# Designing a nanobody against a Sulfolobaceae RNA-binding protein

The target, an RNA-binding protein from Sulfolobaceae: MSLRTKGIDAYGHMGWFTVHCRICNRSLRIGIDVVYKCPKCEKKYNAYFCEADKRTLKGKCPYCGSDLVPVI

The starting nanobody, numbered sequentially along its chain: QVQLQESGGGLVQAGGSLRLSCAASGNISSDNTMGWYRQAPGKEREFVASIFFHGKTVYADSVKGRFTISRDNAKNTVYLQMNSLKPEDTAVYYCAVLLDGDYDYDYSYRYWGQGTQVTVSS

Predicted structure:
């Protein structure tokens, strides 16, 4: 079971939370790990990707083809 | 609720081929992603291949050129054609379906099958 908790870690880590890579299912902590997203597909598909799979995808969103951008 | 049924696993000699199938049933949006993952004894589950609703495919480097993922959207069924099998491909293979996620909630819609054993003998 994948678990992402909105706000649970926000106090201690200033807005970070956990997502999962849509390719490999690796847990990624926003604010800690290197995470990429599709700006267009983020909300609809939880389109977050680890650095390794960002390279596998050649920097393009597998849903819409847009450039993947780092999550700051 | 989504249920996944894998089939097609078995014992095969190195260099041989197998075709896995996975049928998904339940409340499944048409814009899903389907994929295959595998887990060998004592190892973490690893990504094998995925196919998106519009046909885009992604493969792990270790299987590129040997495995082919395909889907039948009308049946919500994903297939994995595995050619040139090697002993290191021995694992339990799991089907997965990824649906729309709700960005504001504590989970993503990701469902797993029970797995099918693939054993490649030398």
């Amino acid at each position: 079971m994948s678990l992402r908790t909105k706000g649970i870690d926000a106090y201690g880590h200033m807005g970070w939370f956990t997502v999962h890579c849509r390719i490999c299912n690796r847990s990624l902590r926003i604010g800690i790990d290197v995470v990429y997203k599709c700006p267009k597909c983020e909300k609809k598909y939880n389109a977050y990707f680890c650095e390794a799979d960002k390279r596998t995808l050649k920097g393009k969103c597998p849903y819409c083809g847009s450039d993947l951008v780092p999550v700051i | 609720q989504v249920q996944l049924q894998e089939s097609g696993g078995g014992l095969v000699q190195a260099g041989g081929s197998l075709r896995l199938s996975c049928a998904a049933s339940g409340n499944i949006s048409s814009d899903n992603t389907m994929g295959w993952y595998r887990q060998a004894p004592g190892k973490e589950r690893e990504f094998v291949a995925s196919i998106f609703f519009h046909g885009k495919t992604v493969y792990a480097d270790s299987v590129k050129g040997r495995f082919t993922i395909s889907r039948d959207n009308a049946k919500n069924t994903v297939y994995l054609q595995m050619n040139s099998l090697k002993p290191e491909d021995t694992a339990v293979y799991y089907c997965a379906v990824l649906l729309d996620g709700d960005y504001d909630y504590d989970y993503s819609y990701r469902y797993w099958g029970q797995g099918t054993q693939v054993t490649v003998s030398s």

Every structure and binding change here is a computer prediction, not an experimental observation.

## Round 1

What do p.Leu99Met and p.Tyr103Asn do in the binder's CDR3?

Prediction: Computed binding stays about level, so the starting design remains the working design. Binder residue 99 hydrogen-bonds to target Arg22 through its backbone, which methionine preserves. Asn103 gives up the tyrosine's packing against target Glu42 and Lys43, suggesting that contact matters little.

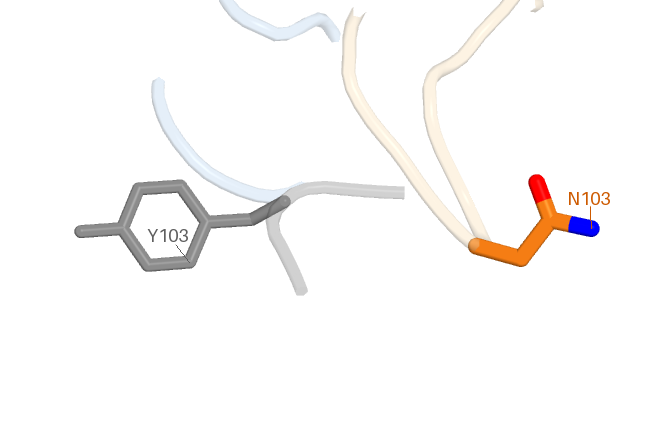
The p.Tyr103Asn swap, with no target residue near enough to draw; close-ups show old side chains gray, new ones orange and target residues blue. Here and below, any dashes link polar atoms that lie close in one sampled model; the text follows the consensus of the predictions, so the two can differ.

## Round 2

How does CDR2 respond to p.Ser50Phe and p.Tyr59Ser?

Prediction: The variant underperforms badly in silico and is dropped. Binder Ser50 and Tyr59 only grazed target Ile23 and Thr56, respectively, yet the model now cannot place the binder reliably. A phenyl ring may crowd Ile23, or Tyr59 may have supported the nanobody's fold.

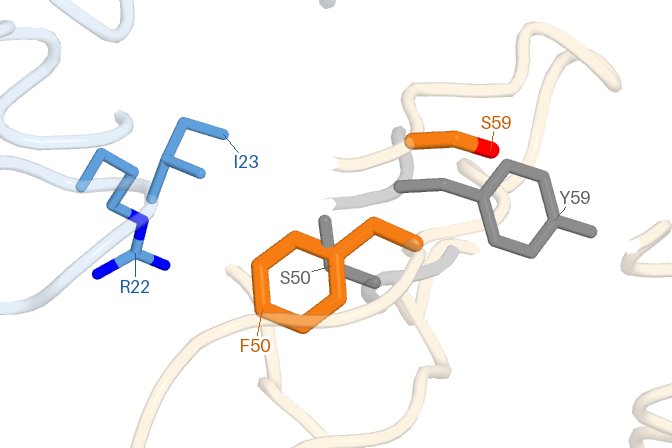
Swaps p.Ser50Phe and p.Tyr59Ser with target Arg22 and Ile23.

## Round 3

What follows from p.Val58Leu in CDR2 and p.Tyr103Ala in CDR3?

Prediction: Computed binding goes down sharply, and the pair is discarded. Binder Val58 sat against target Ile23 and Leu57; now the docking is uncertain. Since Tyr103 was replaceable in round 1, suspicion falls on leucine being too long for this hydrophobic patch.

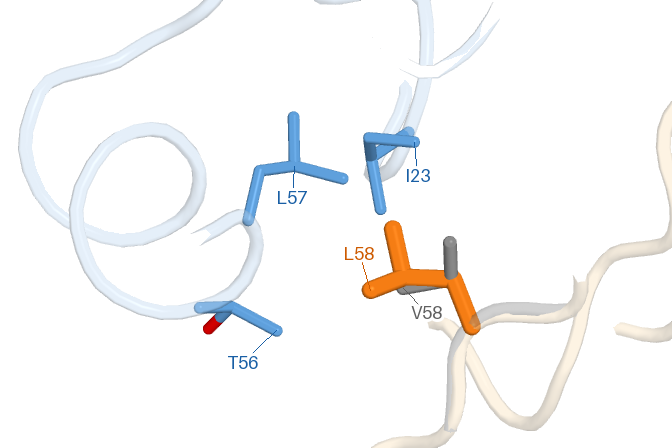
The p.Val58Leu swap, overlaid on the earlier pose, with target Ile23, Thr56 and Leu57.

## Round 4

What happens when CDR3 takes p.Asp100Trp and p.Asp106His?

Prediction: These swaps are predicted to weaken binding greatly and are not kept. Binder Asp100 formed a salt bridge with target Lys44, while Asp106 hydrogen-bonded to target Arg4 and Thr5. No dependable pose remains, perhaps because two acids are lost from beside basic target residues.

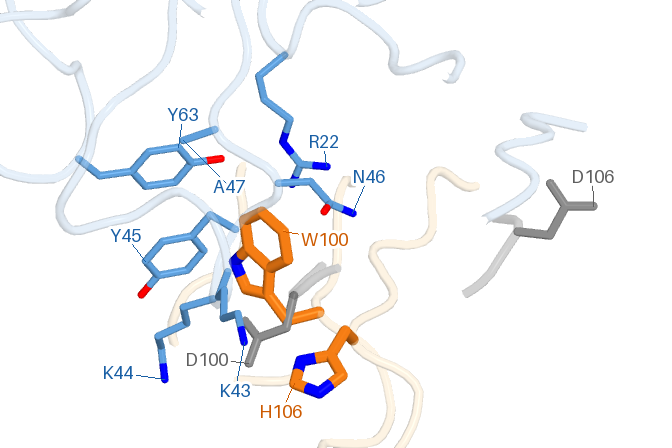
Swaps p.Asp100Trp and p.Asp106His, overlaid on the earlier pose, with target residues including Arg22, Lys44 and Tyr45.

## Round 5

How does the binder fare with p.Phe53Pro in CDR2 and p.Tyr105Leu in CDR3?

Prediction: It outperforms the working design in silico and replaces it. Binder Phe53 leaned on target Tyr63; Pro53 reaches both Tyr63 and Tyr45, and proline rings often nestle well against aromatics. Binder residue 105 has no lasting contact before or after.

The pose shifts: binder Thr33 and Arg110 gain hydrogen bonds to target Tyr63 and Arg22, respectively, while binder His54 loses its bonds to the target backbone. Proline plausibly drives the gain, though it is not tested alone.

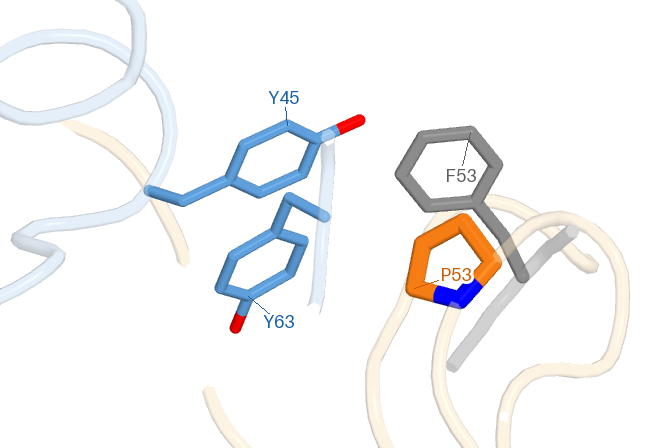
The p.Phe53Pro swap with target Tyr45 and Tyr63.

## Round 6

What comes of p.His54Asn in CDR2 and p.Asp102Tyr in CDR3?

Prediction: Computed binding goes up, and both swaps join the working design. Binder Asn54 restores the hydrogen bonds to the backbone of target Pro62 and Tyr63, perhaps because its compact amide suits the shifted pose. Tyr102 trades the aspartate's contact with target Ser2 for a light touch on Lys43 and Asn46. Binder Asp31 loses its salt bridge to target Lys44.

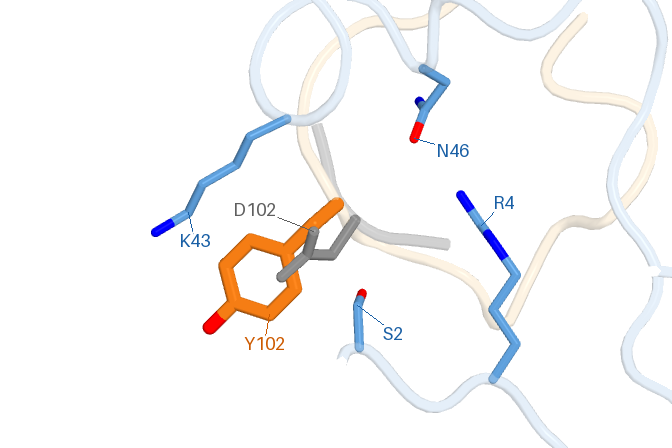
The p.Asp102Tyr swap with target Ser2, Arg4, Lys43 and Asn46.

## Round 7

What is the effect of p.Thr33Glu in CDR1 and p.Ser108Asn in CDR3?

Prediction: The pair is predicted to weaken binding severely and is set aside. Binder Glu33 keeps the hydrogen bond to target Tyr63 and pairs with target Arg22, but the pose moves and binder Asp100 loses its own salt bridge to Arg22. The acids may compete for one partner. Asn108 also loses the serine's faint contact with target His20.

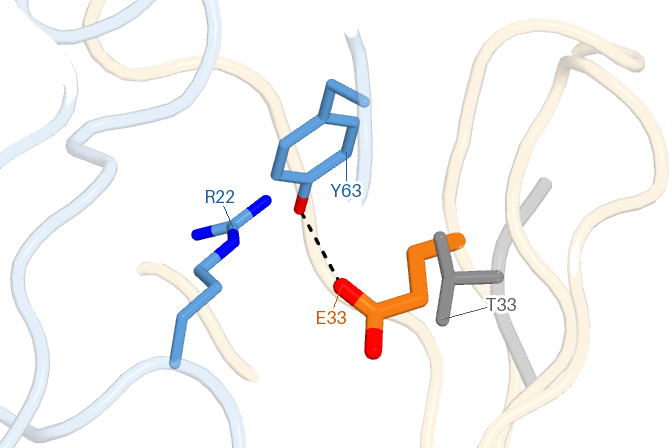
The p.Thr33Glu swap with target Arg22 and Tyr63.

## Round 8

Where do p.Asp104Arg and p.Tyr109Val, both in CDR3, lead?

Prediction: To a steep drop in computed binding, so neither stays. Binder Tyr109 rested on target Asn46, Asp104 had no steady partner, and the variant has no trustworthy pose. Added positive charge may suit this basic surface poorly, but the contacts do not settle the cause.

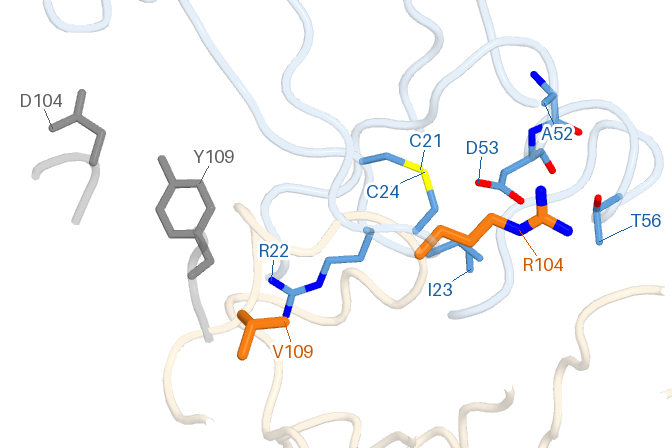
Swaps p.Asp104Arg and p.Tyr109Val, overlaid on the earlier pose, with target residues including Arg22, Ile23 and Asp53.

## Round 9

How do p.Leu98Phe and p.Arg110Gln play out in CDR3?

Prediction: The variant underperforms in silico and is left behind. Binder Phe98 extends the leucine's packing on target Arg22 to Asn25. Gln110 still hydrogen-bonds to Asn25 but, shorter than arginine, misses the backbone of target Cys21 and Arg22. As the pose shifts, binder Leu99 and Asp100 also release Arg22, which seems to outweigh binder Asp31 regaining target Lys44 and Tyr45.

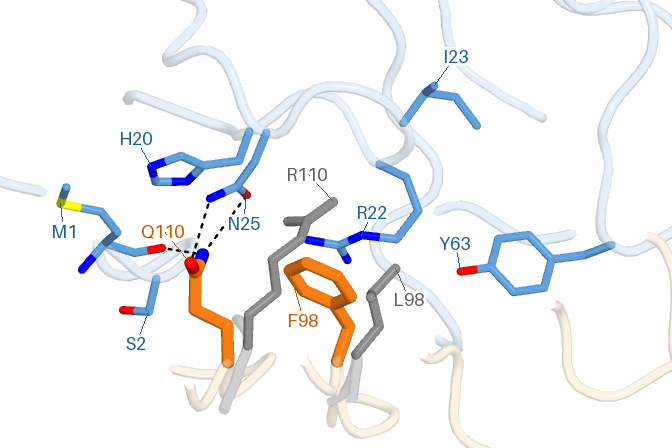
Swaps p.Leu98Phe and p.Arg110Gln with target residues including Arg22, Ile23 and Asn25.

## Round 10

What does CDR3 make of p.Tyr102Ala and p.Tyr109Trp?

Prediction: Computed binding goes down a long way, and the working design stands. Binder Ala102 gains a backbone hydrogen bond with target Lys43, while Trp109 loses the tyrosine's contact with target Asn46. Such modest changes do not explain so large a fall.

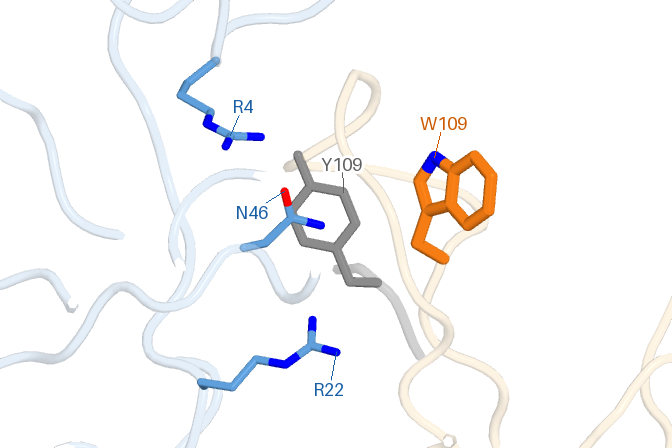
The p.Tyr109Trp swap with target Arg4, Arg22 and Asn46.

## Round 11

What about p.Asp100Phe and p.Gly101Trp, neighbours in CDR3?

Prediction: The variant underperforms heavily in silico and is rejected. Binder Asp100 paired with target Arg22, and Gly101's backbone hydrogen-bonded to target Lys44 and Asn46; now no convincing pose emerges. Phenylalanine cannot form a salt bridge, and tryptophan may block the close approach glycine allows.

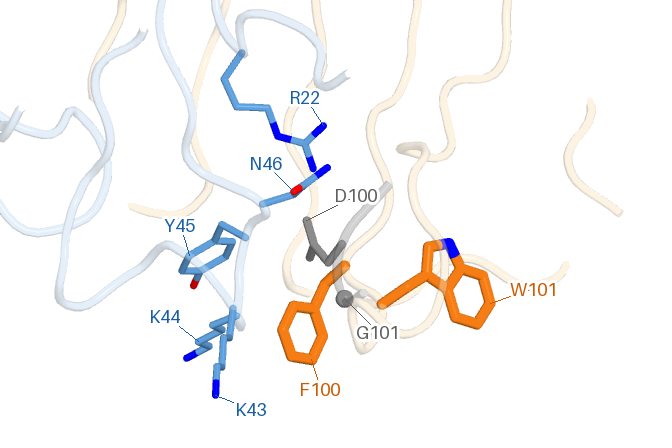
Swaps p.Asp100Phe and p.Gly101Trp with target residues including Arg22, Lys44 and Asn46.

## Round 12

What results from p.Phe52Leu in CDR2 and p.Leu99Val in CDR3?

Prediction: They are predicted to weaken binding drastically and go no further. Binder Phe52 spanned target Ile23, Pro62 and Tyr63, a patch leucine may underfill. Valine, branched near the backbone, could disturb residue 99's bond to target Arg22. With the new pose unresolved, both explanations are tentative.

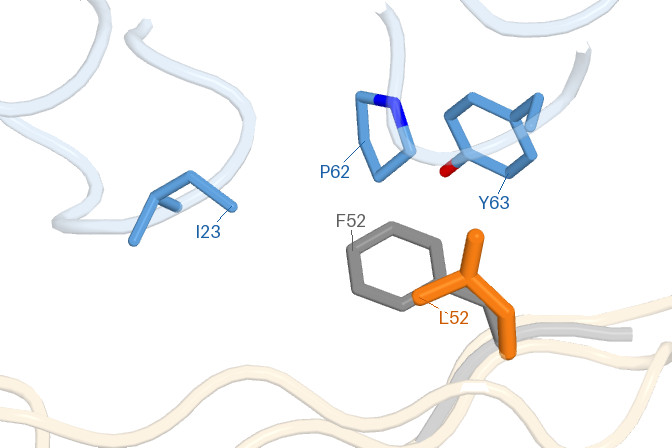
The p.Phe52Leu swap, overlaid on the earlier pose, with target Ile23, Pro62 and Tyr63.

## Round 13

How do p.Leu99Asp and p.Asp100Tyr affect CDR3's hold?

Prediction: Computed binding goes down steeply, and the swaps are abandoned. Binder Tyr100 keeps the contact with target Tyr45 and adds packing and a hydrogen bond to Tyr63, but both swapped positions lose target Arg22. The pose shifts, breaking binder Gly101's bond to target Lys44. Apparently, moving the acid one position does not preserve its job.

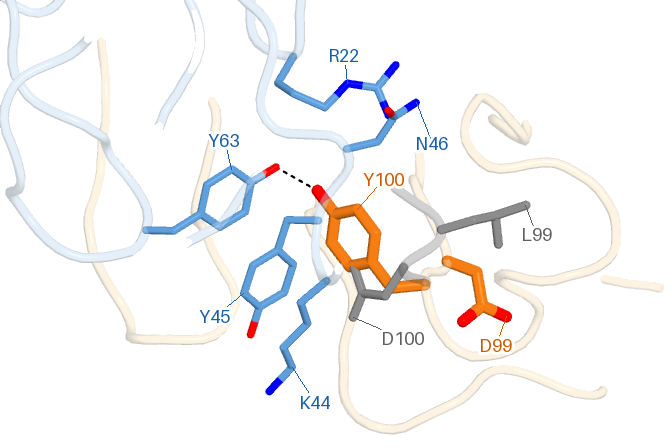
Swaps p.Leu99Asp and p.Asp100Tyr with target residues including Arg22, Tyr45 and Tyr63.

## Round 14

What changes with p.Val58Ala in CDR2 and p.Leu98Gly in CDR3?

Prediction: This version underperforms by a wide margin in silico and is not adopted. Binder Val58 covered target Ile23 and Leu57, and Leu98 lay against target Arg22. Trimming both probably leaves gaps, and the model finds no settled placement.

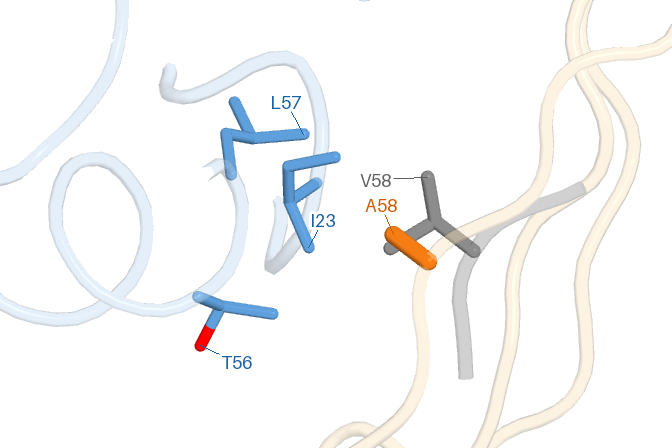
The p.Val58Ala swap with target Ile23, Thr56 and Leu57.

## Round 15

What is the outcome of p.Phe52Met in CDR2 and p.Arg110Tyr in CDR3?

Prediction: Computed binding goes far down, leaving the working design unchanged. The variant's docking is unreliable. Methionine lacks the flat ring that binder Phe52 laid on target Ile23, Pro62 and Tyr63, and tyrosine is unlikely to reproduce Arg110's hydrogen bonds to target Cys21, Arg22 and Asn25.

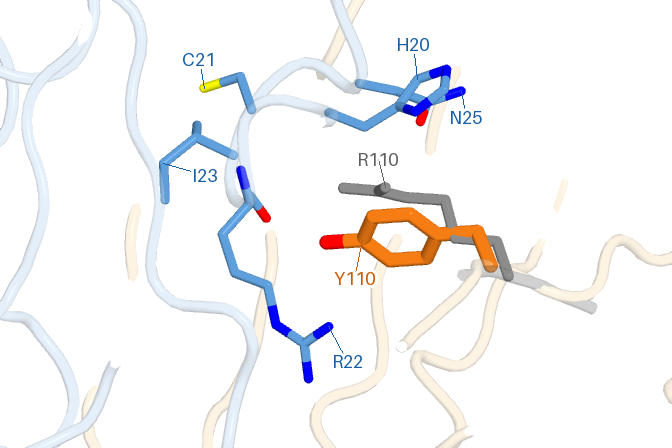
The p.Arg110Tyr swap, overlaid on the earlier pose, with target residues including Cys21, Arg22 and Asn25.

## Round 16

What happens with p.Asp106Tyr and p.Tyr109Ser in CDR3?

Prediction: The pair is predicted to strengthen binding and is carried forward. Binder Asp106 no longer had a steady contact, whereas Tyr106 packs against target Arg4, as aromatic rings often do with arginine. Ser109 touches target His20 instead of Asn46, so the Asn46 contact looks dispensable. Binder Asp31 recovers its salt bridge to target Lys44 and hydrogen bond to Tyr45. Either swap could be responsible.

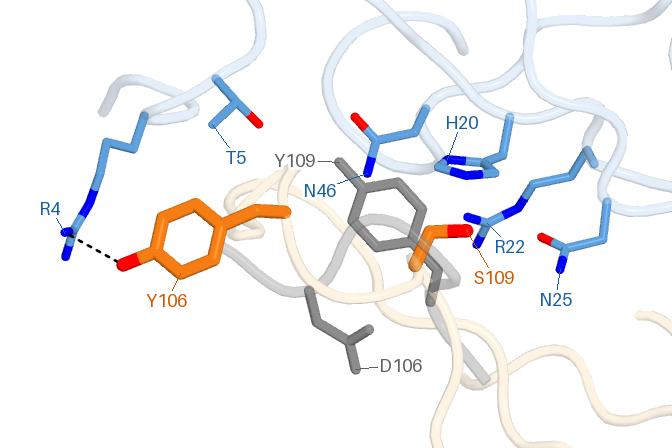
Swaps p.Asp106Tyr and p.Tyr109Ser with target residues including Arg4, His20 and Asn46.

## What this target wants

The best design combines the swaps from rounds 5, 6 and 16, and far outperforms the start in silico, with a confidently modelled interface.

Its sequence: QVQLQESGGGLVQAGGSLRLSCAASGNISSDNTMGWYRQAPGKEREFVASIFPNGKTVYADSVKGRFTISRDNAKNTVYLQMNSLKPEDTAVYYCAVLLDGYYDLYYSSRYWGQGTQVTVSS

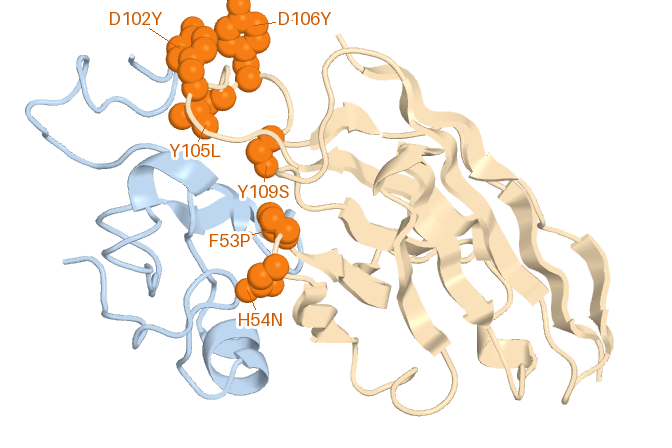
The final complex, target pale blue and binder pale orange, with side chains that differ from the start as orange spheres.

Because swaps came in pairs, single-position preferences are inferences. The predictions favor hydrophobic cover for target Ile23, from binder Phe47, Phe52 and a mid-sized Val58. Around target Tyr45, Pro62 and Tyr63, they favor binder Pro53 for packing, with small polar Thr33 and Asn54 for hydrogen bonds.

Target Arg22 appears central, held by binder Leu98's packing, Leu99's backbone, an acid at 100 and the long hydrogen-bond donor Arg110. Target Lys44 takes another acid, binder Asp31, and the backbone of Gly101. At the edge, the predictions favor an aromatic at binder 106 against target Arg4, together with a small serine at 109.

They disfavor aromatics at binder 100 and 101, a competing acid at 33, resizing Val58, and replacing Phe52 or Arg110, even when a new contact appears in exchange.